The target is a PIN domain-containing protein from Actinomycetota.

Target sequence: MSNRYVTSNIAPGDSKVKQKVALDSTAILERYIPGKNRDLVLDEMTKSDYWIATELVKTEVLLTLHRAAVSPTHYEELSQAFKRDWDLFYVIPFDSRCMDHATRIGAQYGLKLVDALHLAALDRIPRPLKYVTFDHRQISAAGELGIEVIAPSSIN

Starting minibinder: MSDLSKEERLERAREEAKRVLREELENGDLTLEEARDIMSEIIKKYKIGVFFMLKKIKNGISIGIFFDDDPDNDLYFFDVEV

In silico complex, binder last:
Amino acid sequence: MSNRYVTSNIAPGDSKVKQKVALDSTAILERYIPGKNRDLVLDEMTKSDYWIATELVKTEVLLTLHRAAVSPTHYEELSQAFKRDWDLFYVIPFDSRCMDHATRIGAQYGLKLVDALHLAALDRIPRPLKYVTFDHRQISAAGELGIEVIAPSSIN
Amino acid sequence: MSDLSKEERLERAREEAKRVLREELENGDLTLEEARDIMSEIIKKYKIGVFFMLKKIKNGISIGIFFDDDPDNDLYFFDVEV
């Protein structure tokens, strides 16, 4: 197995490899609509150098914030907080190669469209890769792809 | 141009990205959408079979580039700062 070297901004005297964490909407939402998993999400993000999400996550988060908000002003507050944070994410595009791969992933693991898209996009990211998600449908397939799933909702 | 290795094309794309994005950053606010458009044109110009990701950093933009068509796929990360 050969790997391409990643150019990184490692501090002087530190040989630590840059850490990558992907998050889906179920995880990211803990930042704006806190639940019992908020501390886990914040901790994993703080420990990581690169925050990664698929292109669809933005839409999923904004739609959920719209449904959860109790007023237009509340929605504006939540969505603006998320949009500021979104600029700090590396976003994986759903280009034609990703769409083709999603067909293969979905067929292989028996996944519905949205789950297949998320995993096909994440599969493009070199390992090691952590993935914080509370969506049980994705966990088994992500693990078989070699992604380290962080999913504490299995404790519930 | 067709004889360049993918590494040579990536290096030329990185050099152009650093130059163009730095100039835009020095000239004022550069949105991620604008930076993405610039990167898309550069990737297209050098015929690199990749996708890329961008994010804001304190004094600039960080870029990750990944070759989809290489069995040893990896991400190349670099920053453009002012």

All structures and binding outcomes here are in silico predictions, not measurements.

Mutant 1 carries D69→N, at a binder loop aspartate that grazes target R97. The predicted call: no real difference. The asparagine has no lasting contact, suggesting that this peripheral charge matters little. The starting design remains the running best.

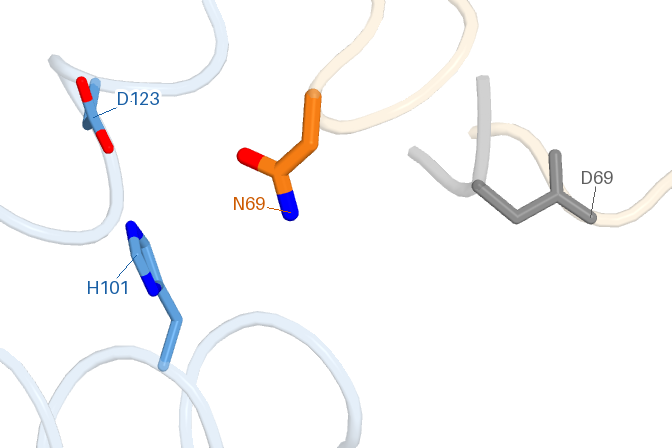
D69→N near target H101 and D123, with the old side chain gray, the new one orange and target residues blue. In every panel, a dashed line is a polar contact in that particular model; the text follows the consensus of the predictions, so the two can differ.

Mutant 2 combines F66→Y and F78→R. On the binder's second strand, F66 rests against target R124 and P126; F78, on the third, has no steady contact. The predicted outcome against the running best is a large loss. No reliable pose emerges, and both mutations are dropped. A buried hydroxyl or a sheet disturbed by arginine could be responsible.

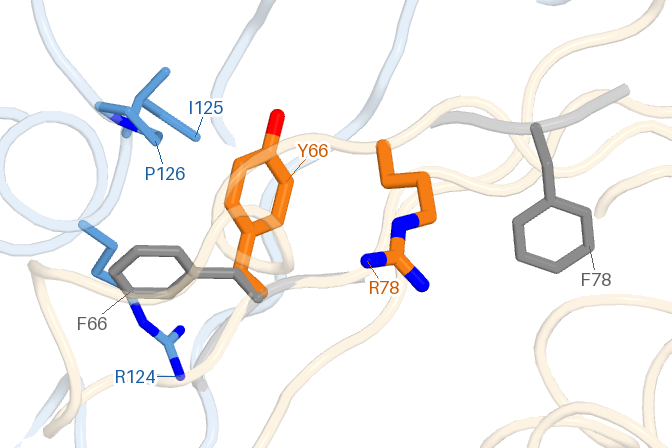
F66→Y and F78→R, with target R124, I125 and P126.

Mutant 3 makes F77→E, replacing a third-strand ring that lies against target Y50 and Y90. In the modelled complex, the change reduces affinity and is rejected. The pose is uncertain; in this background, a carboxylate may be unable to repay the lost aromatic packing.

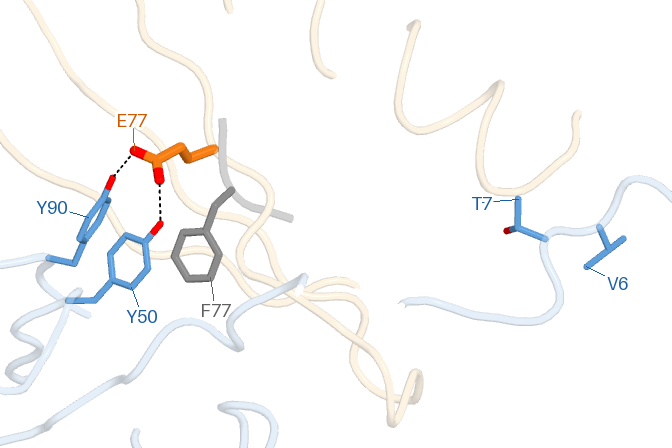
F77→E, with target Y50 and Y90.

Mutant 4 pairs L54→P with L75→F. First-strand L54 brushes target F89, Y90 and V91, while loop residue L75 meets target P126. Applied to the running best, the pair is predicted to disfavor binding and is discarded. There is no dependable pose, but proline is a plausible culprit, since it lacks the amide hydrogen used in strand pairing.

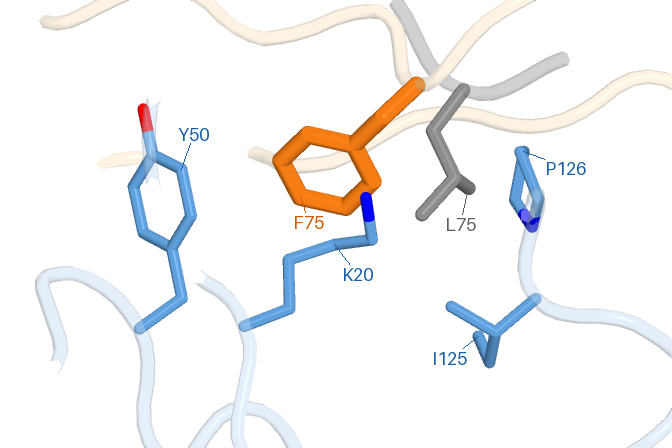
L75→F, with target K20, Y50, I125 and P126.

Mutant 5 brings together R36→K, G49→E, G64→A and D69→N. Helical R36 has no steady contact, loop residues G49 and D69 skim target R97, and second-strand G64 just reaches target Y90. The computed call: better, and all four enter the running best. The pose shifts, A64 packs against target Y90 as binder S62 ceases to, and binder K56 gains a salt bridge to target D87. K36 and E49 make no steady contact, and N69 remains marginal. The added methyl may fill a gap beside the tyrosine, though its contribution is not isolated.

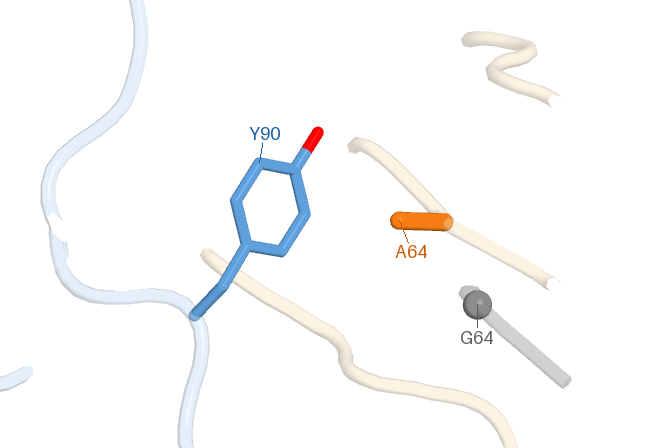
G64→A, with target Y90.

Mutant 6 carries L54→F and S62→P. L54 lightly touches target residues F89 to V91, and second-strand S62 hydrogen-bonds to target Y90. Relative to the running best, the expected outcome is a large loss. No convincing complex forms, and neither mutation is kept. Proline may disrupt the strand, or the larger ring may crowd its neighbors.

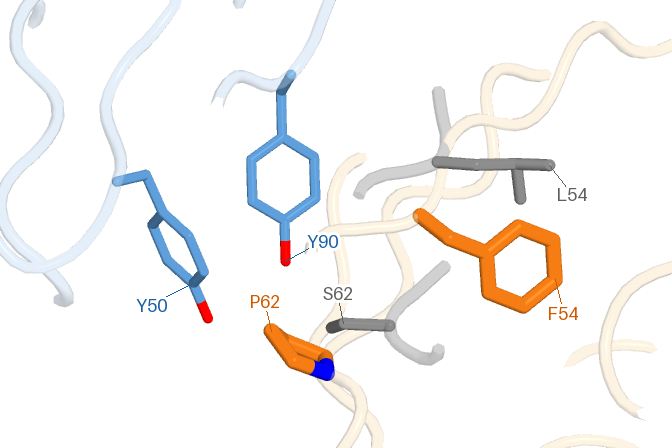
L54→F and S62→P, with target Y50 and Y90.

Mutant 7 combines E7→P, M53→Y, F66→I and Y76→F. First-strand M53 nestles among target Y90, V91, I92 and I125. F66 meets target P126, Y76 grazes target I10, and helical E7 has no steady contact. The variant is predicted to be strongly affinity-reducing and is dropped. Without a trustworthy pose, the cause is open, though a rigid tyrosine might fit poorly where flexible methionine sits.

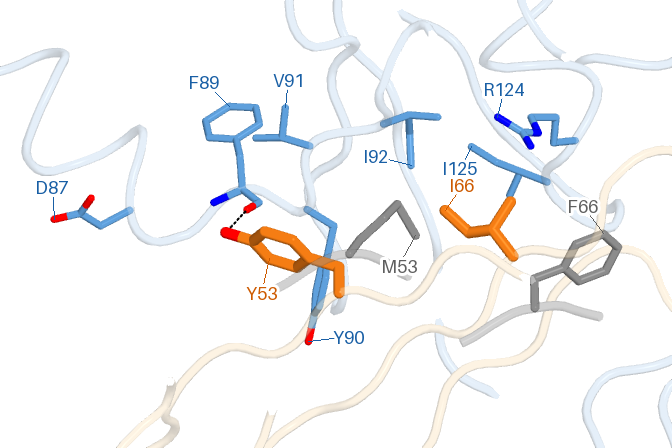
M53→Y and F66→I, with target Y90, V91, I92, R124 and I125.

Mutant 8 takes L75→F alone, at a leucine now touching target K20 and P126. Applied to the running best, it is computed to be roughly binding-neutral and is not retained. In a shifted pose, the ring keeps those partners and adds target Y50 and I125. Wider contact need not improve predicted binding.

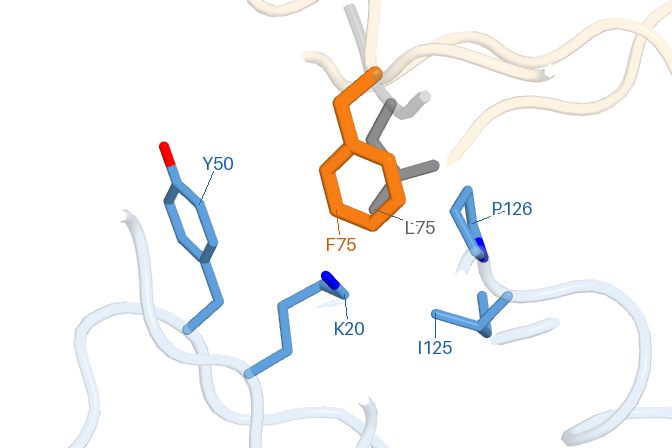
L75→F, with target K20, Y50, I125 and P126.

Mutant 9 makes S62→V, at the serine hydrogen-bonded to target Y90. The predicted call: far worse, so serine stays. No reliable pose is found. Valine removes the hydroxyl and adds a branched side chain where space may be scarce.

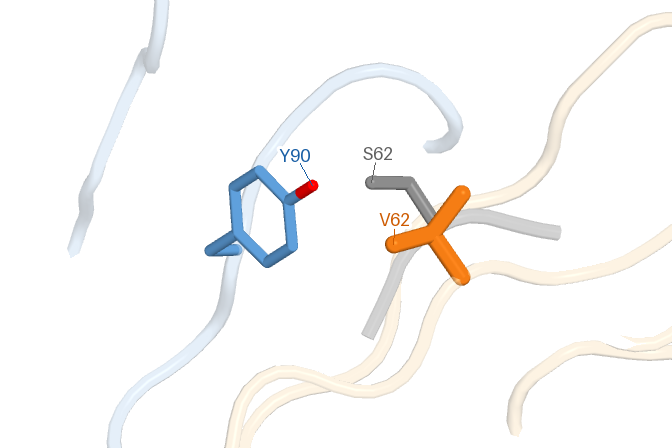
S62→V, with target Y90.

Mutant 10 introduces D74→H, at a loop residue that brushes target P126. The modelled outcome against the running best is about a wash, and aspartate stays. The pose shifts, histidine skims target I10 and P126, and binder N73 settles against that proline. Position 74 seems too peripheral for this exchange to matter.

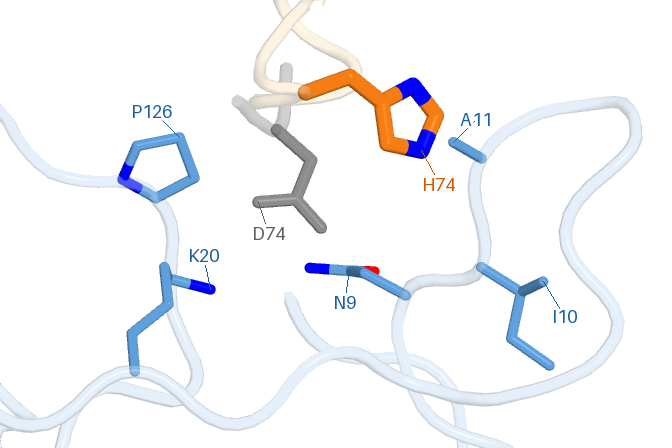
D74→H, with target I10, K20 and P126.

Mutant 11 carries S62→Y, again replacing the hydrogen-bond partner of target Y90. For the modelled complex, this is a strongly affinity-reducing change, and it is rejected. The pose is unresolved. Tyrosine has a hydroxyl yet fares as valine does, which suggests that size limits this position.

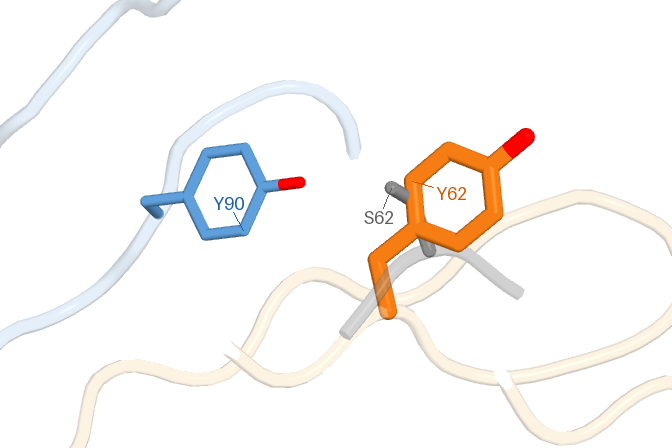
S62→Y, with target Y90.

Mutant 12 repeats F77→E, at the ring lying against target Y50 and Y90. Applied to the present running best, it is predicted to favor binding and is carried forward. In a shifted pose, glutamate packs against both tyrosines and hydrogen-bonds to them, as suits a carboxylate facing phenolic hydroxyls. Binder L75 moves from target P126 to Y50, and binder S62 loses its hydrogen bond. The same mutation loses in mutant 3, so the changes from mutant 5 apparently let glutamate reach a useful geometry.

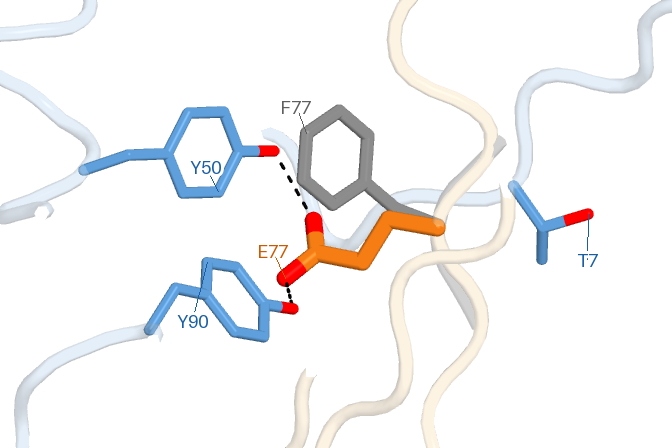
F77→E, with target T7, Y50 and Y90.

Mutant 13 combines E11→R, E49→I, D74→R and Y76→E. Helical E11 has no steady contact, E49 and D74 graze target R97 and P126 respectively, and third-strand Y76 rests on target Y5. The computed call: worse, and none is kept. I49 packs against target R97, while R11 and R74 gain nothing. E76 loses contact, and binder L75 and E77 stop packing against target Y50 and Y90 respectively. These losses around the tyrosines may outweigh the gain.

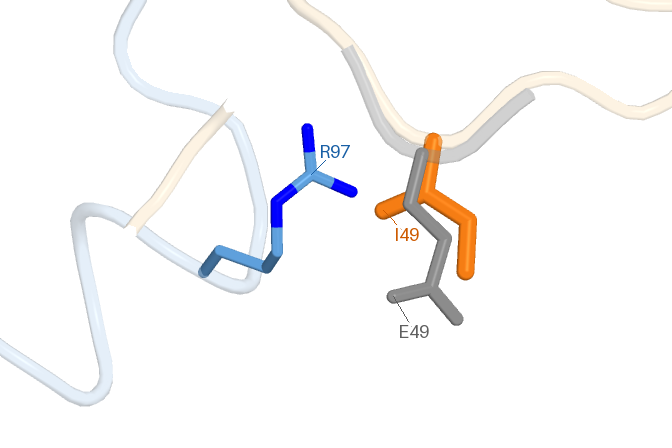
E49→I, with target R97.

Mutant 14 pairs E77→F with E81→S. E77 hydrogen-bonds to target Y50 and Y90; E81, farther along the strand, has no steady partner. The predicted outcome against the running best is a loss, so both glutamates stay. The pose shifts, and phenylalanine touches both tyrosines but cannot hydrogen-bond to them. Binder S62 regains its bond, apparently without compensating. This agrees with mutant 12, though E81→S may contribute.

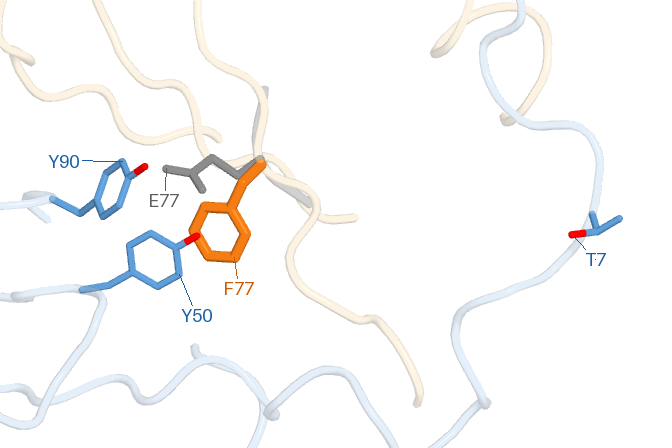
E77→F, with target T7, Y50 and Y90.

Mutant 15 makes M53→L, at the methionine contacting target Y90, V91, I92 and I125. In the computed complex, the change lowers affinity and is discarded. Leucine keeps target Y90 and I92 but loses V91 and I125, perhaps because its shorter, branched chain follows this surface less closely.

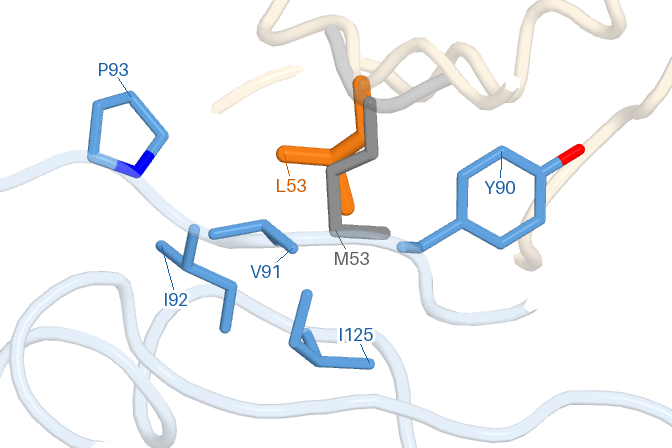
M53→L, with target Y90, V91, I92 and I125.

Mutant 16 carries K36→T and F66→G. K36, in the second helix, has no steady contact, while F66 lies against target I125 and P126. Applied together, the mutations are predicted to favor binding, and both join the running best. Glycine makes no steady contact, but the binder resettles: T36 and F52 meet target P93, M53 trades target V91 for I52, and V50 gains a backbone hydrogen bond with target R124. Binder L32 and F51 give up some packing. Removing the ring may allow a better seating, although threonine could share the credit.

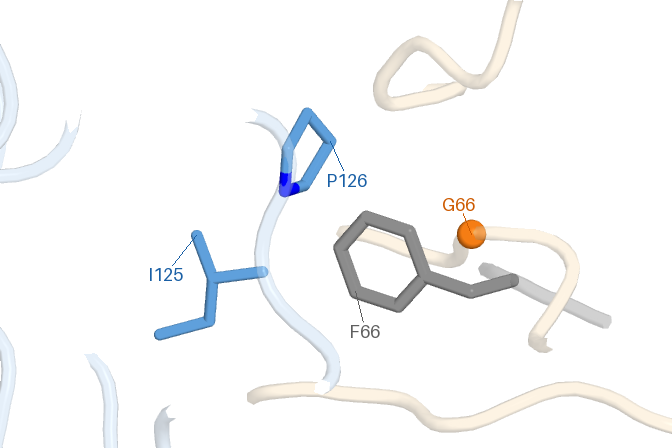
F66→G, with target I125 and P126.

Mutant 17 revisits M53→L, with methionine now against target I52, Y90 and I92. The predicted call: worse, and methionine stays. Leucine keeps the same partners, but binder V50 loses its bond to target R124 and binder N73 leaves target P126. The shape of residue 53 may therefore influence how other parts of the binder sit.

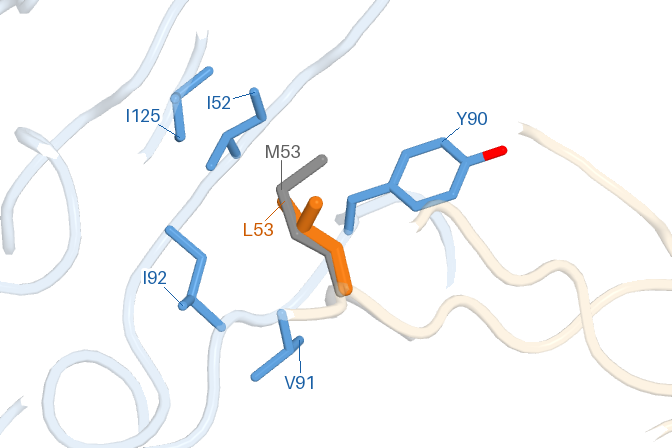
M53→L, with target I52, Y90 and I92.

Mutant 18 makes F51→V, at a first-strand ring touching target R124, I125 and P126. The expected outcome against the running best is a gain, and valine is adopted. It retains target R124 and I125 in a shifted pose. Binder D68 now packs against target R124, while binder N69 pairs its backbone with that arginine's and hydrogen-bonds to target R127. A smaller side chain well suited to strands probably lets this loop approach.

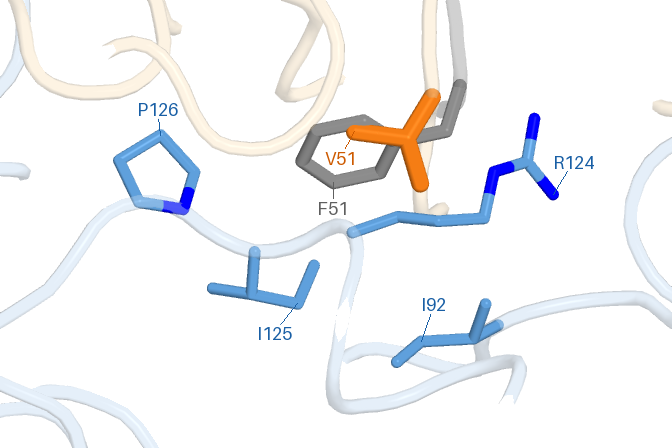
F51→V, with target R124, I125 and P126.

The overall best is mutant 18, predicted to bind far better than the start, with a confidently modelled interface. Its net mutations are R36→T, G49→E, F51→V, G64→A, F66→G, D69→N and F77→E.

Final sequence: MSDLSKEERLERAREEAKRVLREELENGDLTLEEATDIMSEIIKKYKIEVVFMLKKIKNGISIAIGFDNDPDNDLYEFDVEV

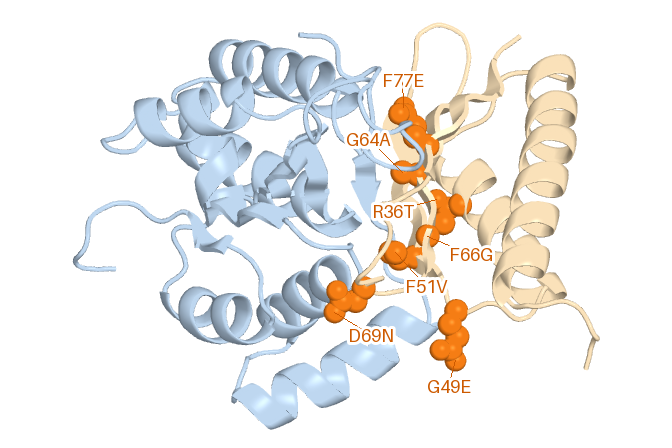
The final complex, with the target pale blue, the binder pale orange and side chains that differ from the start as orange spheres.

The predictions favor a binder whose first strand fits closely against this target: flexible methionine at 53 against target I52, Y90 and I92, compact valine at 51 against target R124 and I125, and backbone hydrogen bonds at V50 and L54. Binder T36 and F52 cover target P93, and binder K55 lies along target L88 to Y90. Around target Y90, they favor small residues at binder positions 62 and 64 and, once the background permits, a hydrogen-bonding glutamate at 77. Acidic binder residues complement the basic rim, with E49 and D68 bridging to target R97, D68 also to target R124, and D74 to target K20, while N69 bonds to target R124 and R127.

They disfavor leucine at binder position 53 and larger side chains at 62. Strand prolines also look unfavorable, though they appear only alongside other mutations. Large rings are not needed at 51 or 66, where the best predicted design has small residues that seem to make room for backbone hydrogen bonds.